The binder covers a mostly helical patch on a DUF771 domain-containing protein from Lactococcus lactis. At one end is a loop bearing threonines, an arginine and an asparagine. Next comes a short helical stretch, and beside it another helix presents a tryptophan and a phenylalanine among charged side chains.

The target's sequence: MDNVRDLLQNKQVMMINIADNILITRTDFEEWEELKKSKIGNWWNSLAEFCEHAPVSPNVMADILKMPELRAQIELTRTNPNGWVEYAAGKGTSWYFKESKAREWLENDYAKWRLFYLERYKGKHFQNK

The starting binder: SKEERKEIKAEMKILRKLLKGTKKEKAGLGEGTEQQRLYRSMYDSFIVVYENRLADAEEMLNQ

The binder lays two helices across this patch. On the first, E4, E7, I8 and E11 meet the target's loop at T77 to T79, L18 rests on target P68 and E69, and E25 pairs with target R120. On the second, Y39, M42 and F46 gather around target F116, while R53 reaches toward the loop.

Each mutant is built on, and compared with, the best design so far, which I call the template. All structures and outcomes here are computed predictions, and none has been tested in an experiment.

Y43H, V49M and R53E together: a far worse binder, by prediction. In the template, Y43 grazes target F116 and R120, V49 rests on target Q73, and R53 hydrogen-bonds to target T77, T79 and the backbone of A72. The mutant has no reliable placement on the target. Reversing the charge at 53 is a plausible cause, but the mutations can't be separated here.

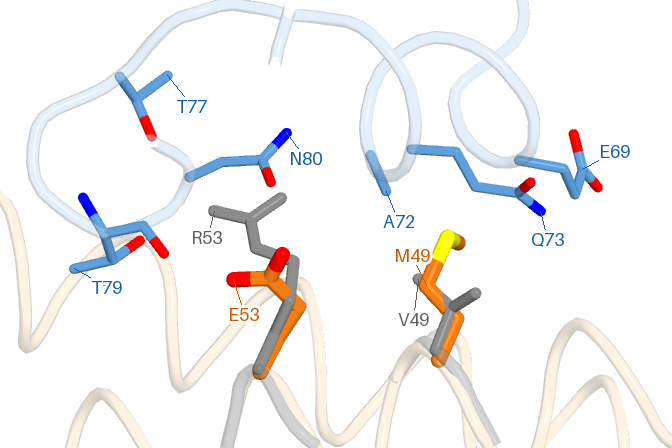
R53E and V49M on the template's pose near target A72, Q73, T77 and T79, with old side chains gray, new ones orange and target residues blue. The close-ups each come from a single predicted structure, whose polar contacts are dashed; only those that persist from model to model count as bonds in the text.

After E25F, the binder is expected to bind far more loosely. E25, on the first helix, lies against target R120 and forms a salt bridge with it. Phenylalanine offers the arginine no negative charge, and the complex no longer takes a dependable shape, which suggests that this pairing helps position the binder.

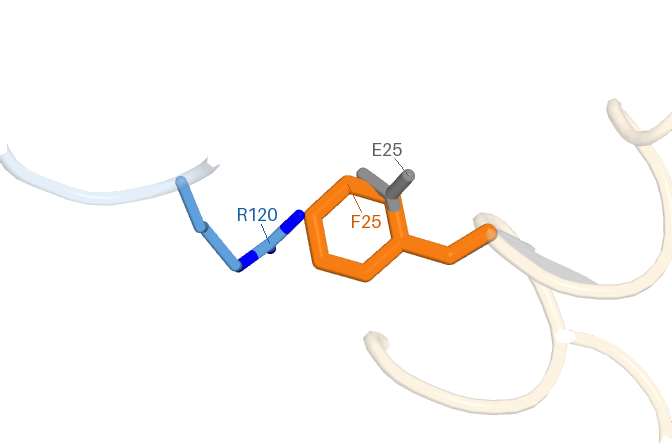
E25F on the template's pose, beside target R120.

The binder bearing L18R, Y39H and F46H is predicted to stick to the target much worse than the template. All three positions supply packing: L18 on target P68 and E69, Y39 on target F116 and E119, and F46 among target E69, Q73, W113 and F116. The replacements are more polar, and no convincing complex emerges. Lost hydrophobic surface may be why, though no single mutation can be blamed.

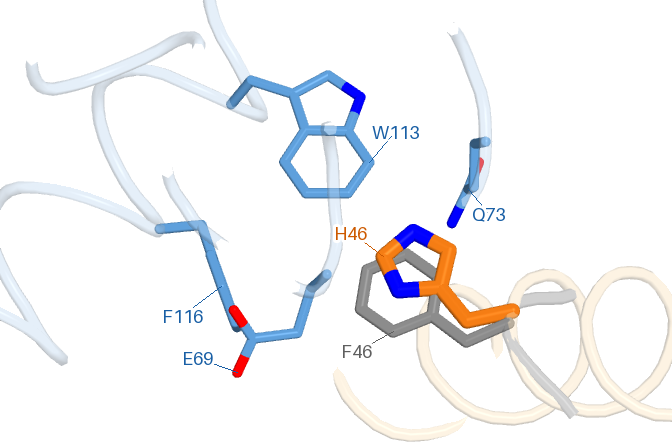
F46H on the template's pose, among target E69, Q73, W113 and F116.

R53Y: a much weaker predicted binder. Arginine's long, flexible side chain ends in a group that can donate several hydrogen bonds, which suits the target's A72 carbonyl and loop threonines. Tyrosine's stiff ring and lone hydroxyl probably can't reproduce that arrangement, and the binder's position becomes uncertain.

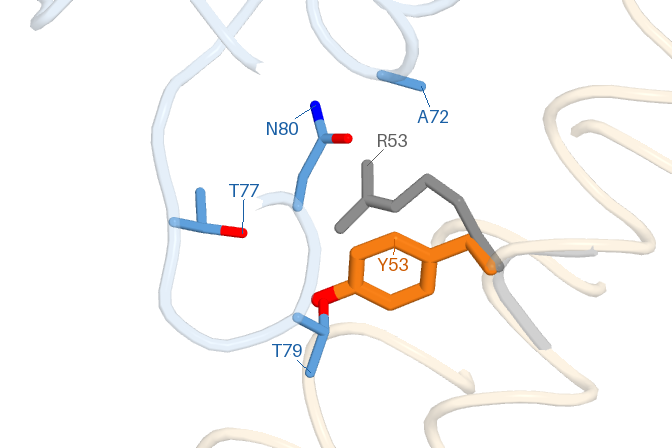
R53Y on the template's pose, near target A72, T77, T79 and N80.

After Y39F, the binder is predicted to bind tighter. Y39, on the second helix, packs against target F116 and E119 and hydrogen-bonds to the latter. Phenylalanine gives up that bond, keeps the packing and also reaches target L115. The site seems to value a nonpolar ring more than the hydroxyl. This mutant becomes the template, so F39 is carried forward.

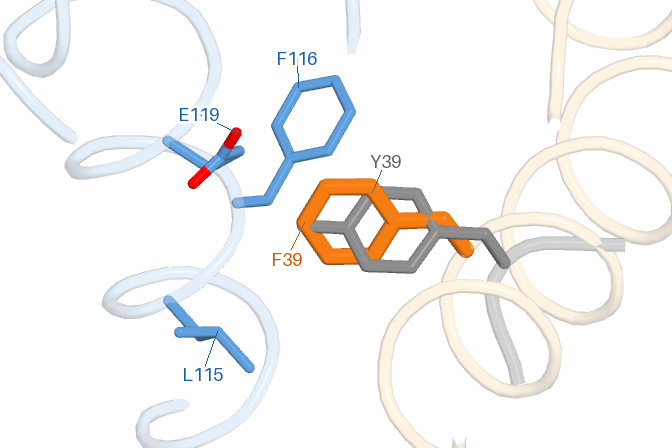
Y39F with target L115, F116 and E119.

The binder bearing Y43N is expected to hold the target far less well than the template. Y43 now packs on target F116, whereas the small, polar asparagine hydrogen-bonds to target K36 in a shifted pose. The binder's L18 leaves target P68 and E69, and its E25 stops packing on target R120. The ring at 43 may help keep the whole binder seated.

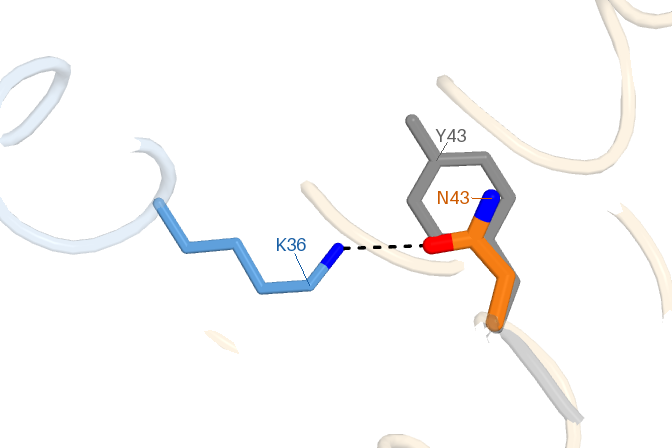
Y43N near target K36, with the old binder laid onto the new pose.

Q35E, M42F and Y50L: a far poorer binder in the prediction. Q35 hydrogen-bonds to target E119, and glutamate instead puts one negative charge close to another. F42 keeps methionine's partners, target K112, W113 and F116, while L50 retains only a glancing touch on target A72. The binder gains contacts with the target's loop but loses packing on target E69, L115 and R120. Charge repulsion is a reasonable suspect, though it isn't tested alone.

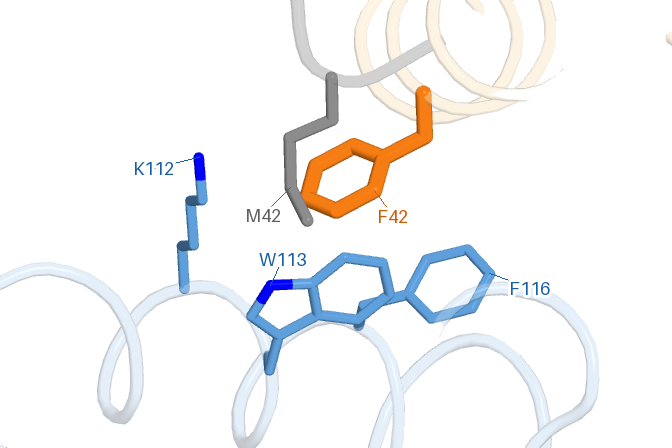
M42F against target K112, W113 and F116.

After R53L, the binder's predicted grip is much looser. Leucine's side chain can't make arginine's hydrogen bonds to target A72 and T79, and it finds no stable contact of its own. The pose moves, costing binder E11 its bond to target T77 and binder F46 its packing on target Q73. A greasy side chain appears to be a poor match for this polar spot.

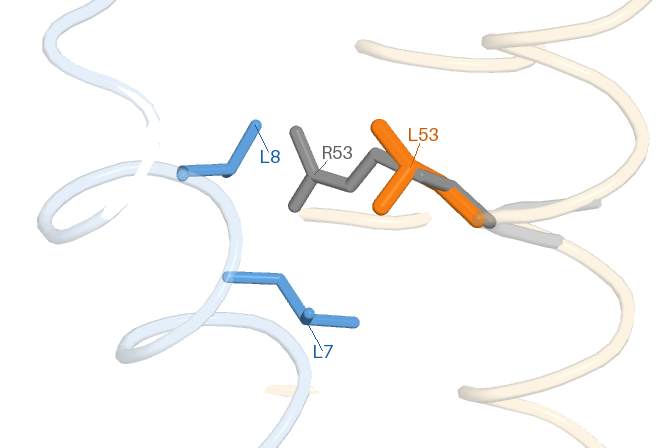
R53L with target L7 and L8, the old binder laid onto the new pose.

The binder bearing R53Y, this time alongside the template's F39, is modelled as sticking far worse than the template. Arginine's bonds to target A72 and T79 and its packing on target N80 again give way to an uncertain placement. The change at 39 apparently can't compensate.

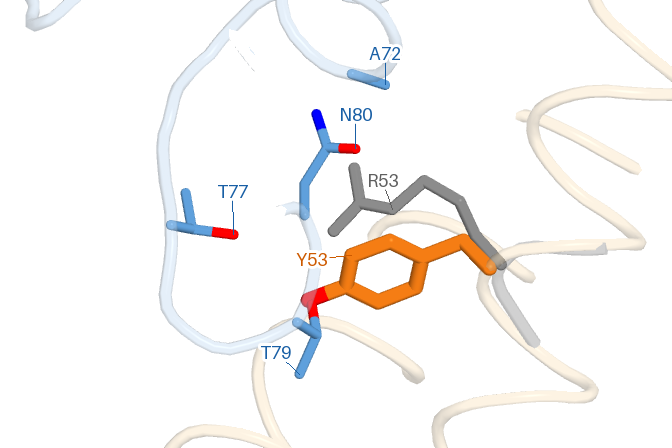
R53Y on the template's pose, beside target A72, T77, T79 and N80.

E11F, L18F and R53N: a much worse binder, as computed. E11 and R53 both hydrogen-bond to target T79, one from each helix, and E11 also bonds to target T77. Phenylalanine can't take over that job, asparagine has much less reach than arginine, and F18 adds bulk by target P68. With no trustworthy pose, the share of each mutation is unknown.

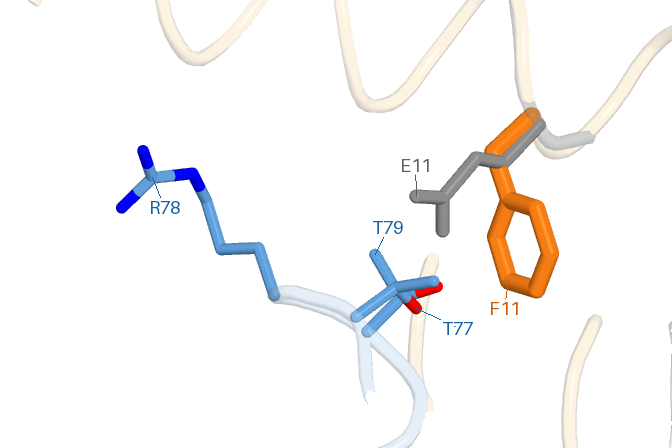
E11F on the template's pose, by target T77, R78 and T79.

After Y43N, R53Y and M60A, the binder is predicted to bind far more weakly, and it has no well-defined position. The first two are each very damaging alone, so this says little about trimming M60, which packs on target T79 from the end of the second helix.

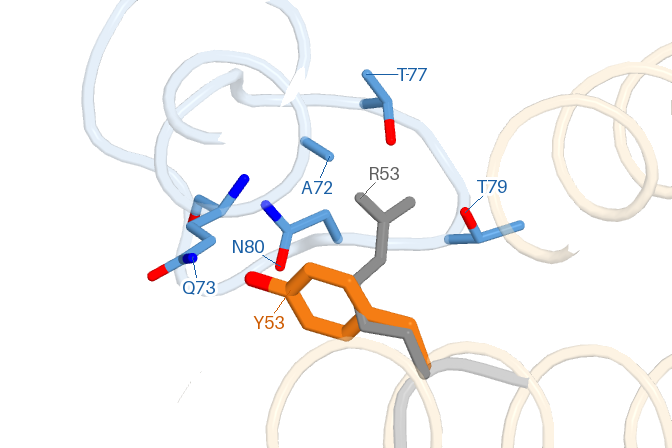
R53Y on the template's pose, with target residues including A72, T77 and T79.

The binder bearing E7M, E25D and F39W is predicted to cling much less well than the template. Methionine drops E7's salt bridge to target R78. The shorter D25 still pairs with target R120 but no longer packs on it, and W39 touches the same target residues as phenylalanine. Binder F46 also loses target Q73. The missing charge pair, shorter acid or larger ring could each contribute.

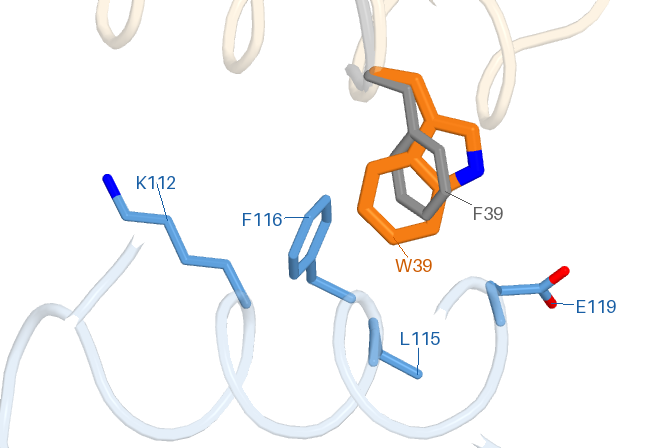
F39W among target K112, L115, F116 and E119, with the old binder laid onto the new pose.

Y50Q: a far weaker binder in the model, with no settled pose. Y50 only brushes target E69, A72 and Q73, so its contacts don't explain a loss this large. The ring may shield the interface or brace its neighbors, but that is conjecture.

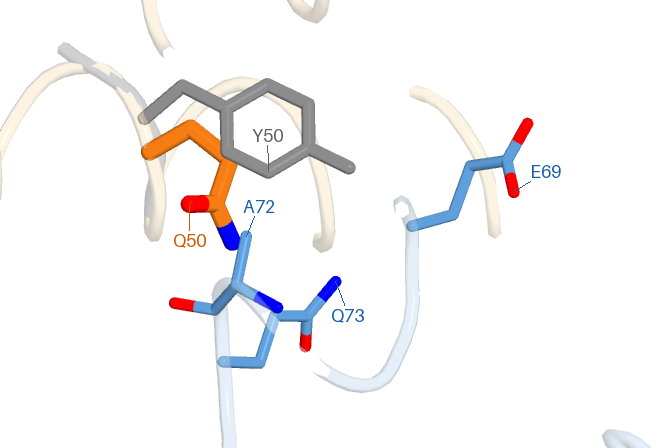
Y50Q on the template's pose, near target E69, A72 and Q73.

After L15V, the binder is expected to bind about as before. L15, on the first helix, just grazes target A72. The shorter valine makes no lasting contact, while binder E11 gains a hydrogen bond to the backbone of target T79. That light touch seems dispensable, and the template keeps leucine.

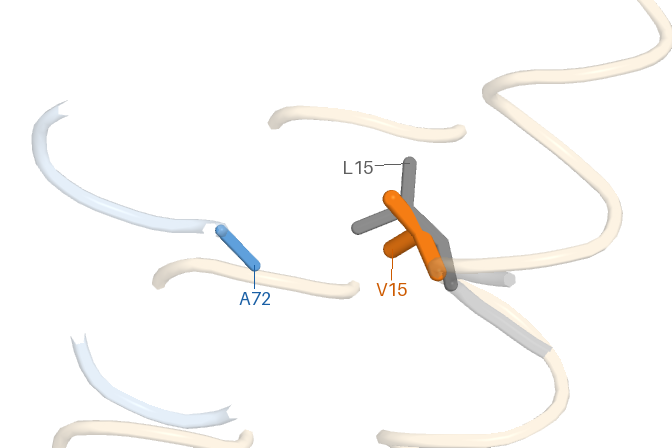
L15V beside target A72.

The binder bearing I8M is expected to stick about as well as the template. Both hydrophobic side chains pack on target T79, so position 8 appears to allow some variety in shape. Binder L18 loses its contact with target E69, and binder M60 with target T79, at little apparent cost. The template is unchanged.

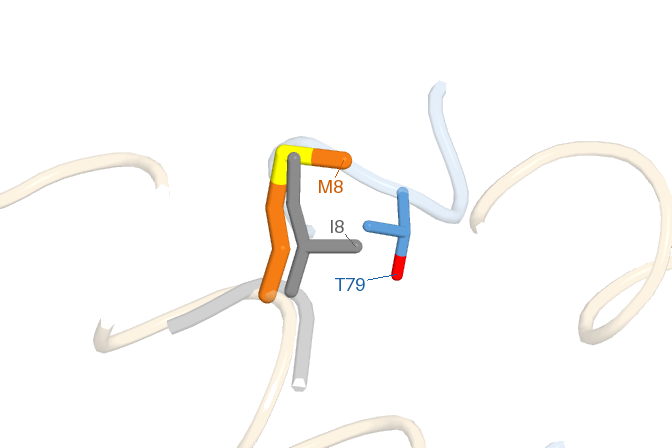
I8M against target T79.

E4D, L18D and R53Y: a far worse predicted binder. E4, which forms a salt bridge with target R78, is shortened, and L18 becomes an acid where it had packed against the target's acidic E69. No credible pose results, but R53Y does that by itself, so the other two can't be judged.

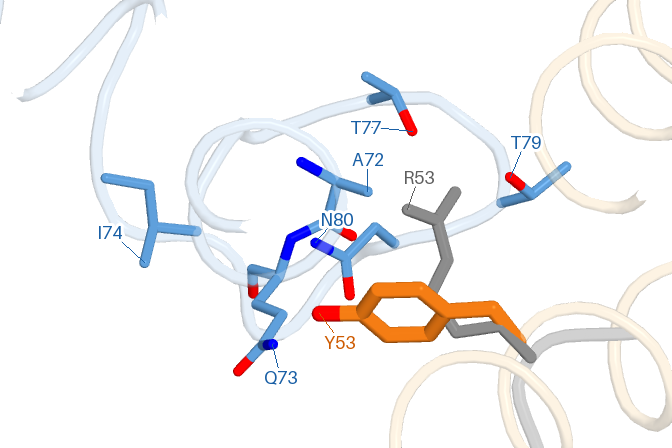
R53Y on the template's pose, with target residues including A72, I74 and T79.

After Q35K, V49I and E59A, the binder is predicted to bind more tightly. Lysine replaces glutamine's hydrogen bond to target E119 with a salt bridge and packing. I49 rests on target Q73 as valine does, and binder Y50 now packs there too. Position 59 has no steady hold on the target either way. The new charge pair is an attractive explanation, especially given the poor showing of the mutant containing Q35E, but neither change is isolated. All three mutations join the template.

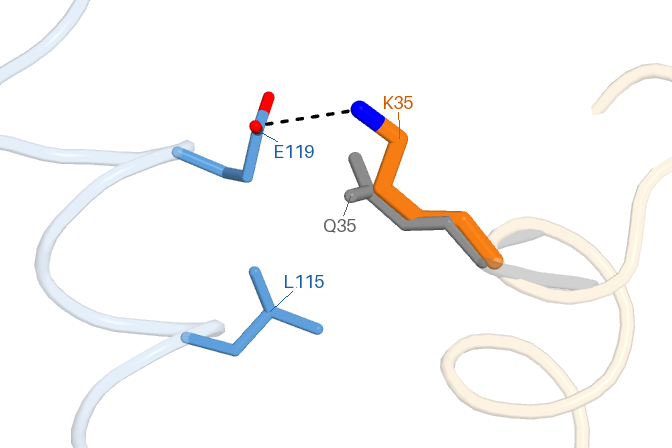
Q35K beside target L115 and E119.

The binder bearing M42S is predicted to stick worse than the template. Methionine lies against target K112, W113 and F116, while the small, polar serine keeps none of those contacts. Binder Y50 also shifts its packing from target Q73 to A72. The loss probably reflects aromatic surface left uncovered, and M42 stays.

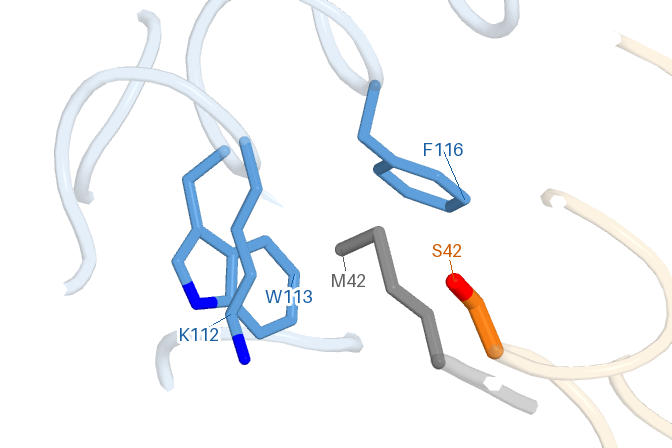
M42S near target K112, W113 and F116.

The best design overall carries Q35K, Y39F, V49I and E59A. It is predicted to bind far better than the starting binder, with a confidently modelled interface.

Its sequence: SKEERKEIKAEMKILRKLLKGTKKEKAGLGEGTEKQRLFRSMYDSFIVIYENRLADAEAMLNQ

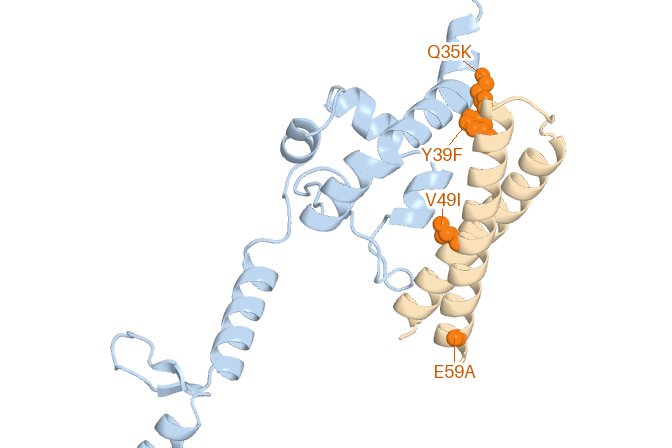
The final complex, with the target pale blue, the binder pale orange and side chains that differ from the start as orange spheres.

For this target, the predictions favor a hydrophobic center with well-matched polar groups on either side. Around target L115, W113 and F116, the binder does best with phenylalanine at 39, methionine at 42, tyrosine at 43 and phenylalanine at 46. Small polar replacements at 42 or 43 are costly. Tyrosine at 50 is also worth keeping, despite its modest contacts.

At target A72 and the neighboring loop, the predictions favor arginine at binder position 53, where every replacement tried fares badly. The best design supports it with E11 on the target's threonines and with E4 and E7 on target R78, though these acids are never changed alone.

On the other flank, the favored choices are glutamate at binder position 25 for target R120 and, more tentatively, lysine at 35 for target E119. Avoid removing the charge at 25, and be wary of an acid at 35. Binder positions 8 and 15 appear to tolerate conservative hydrophobic swaps, with no predicted gain.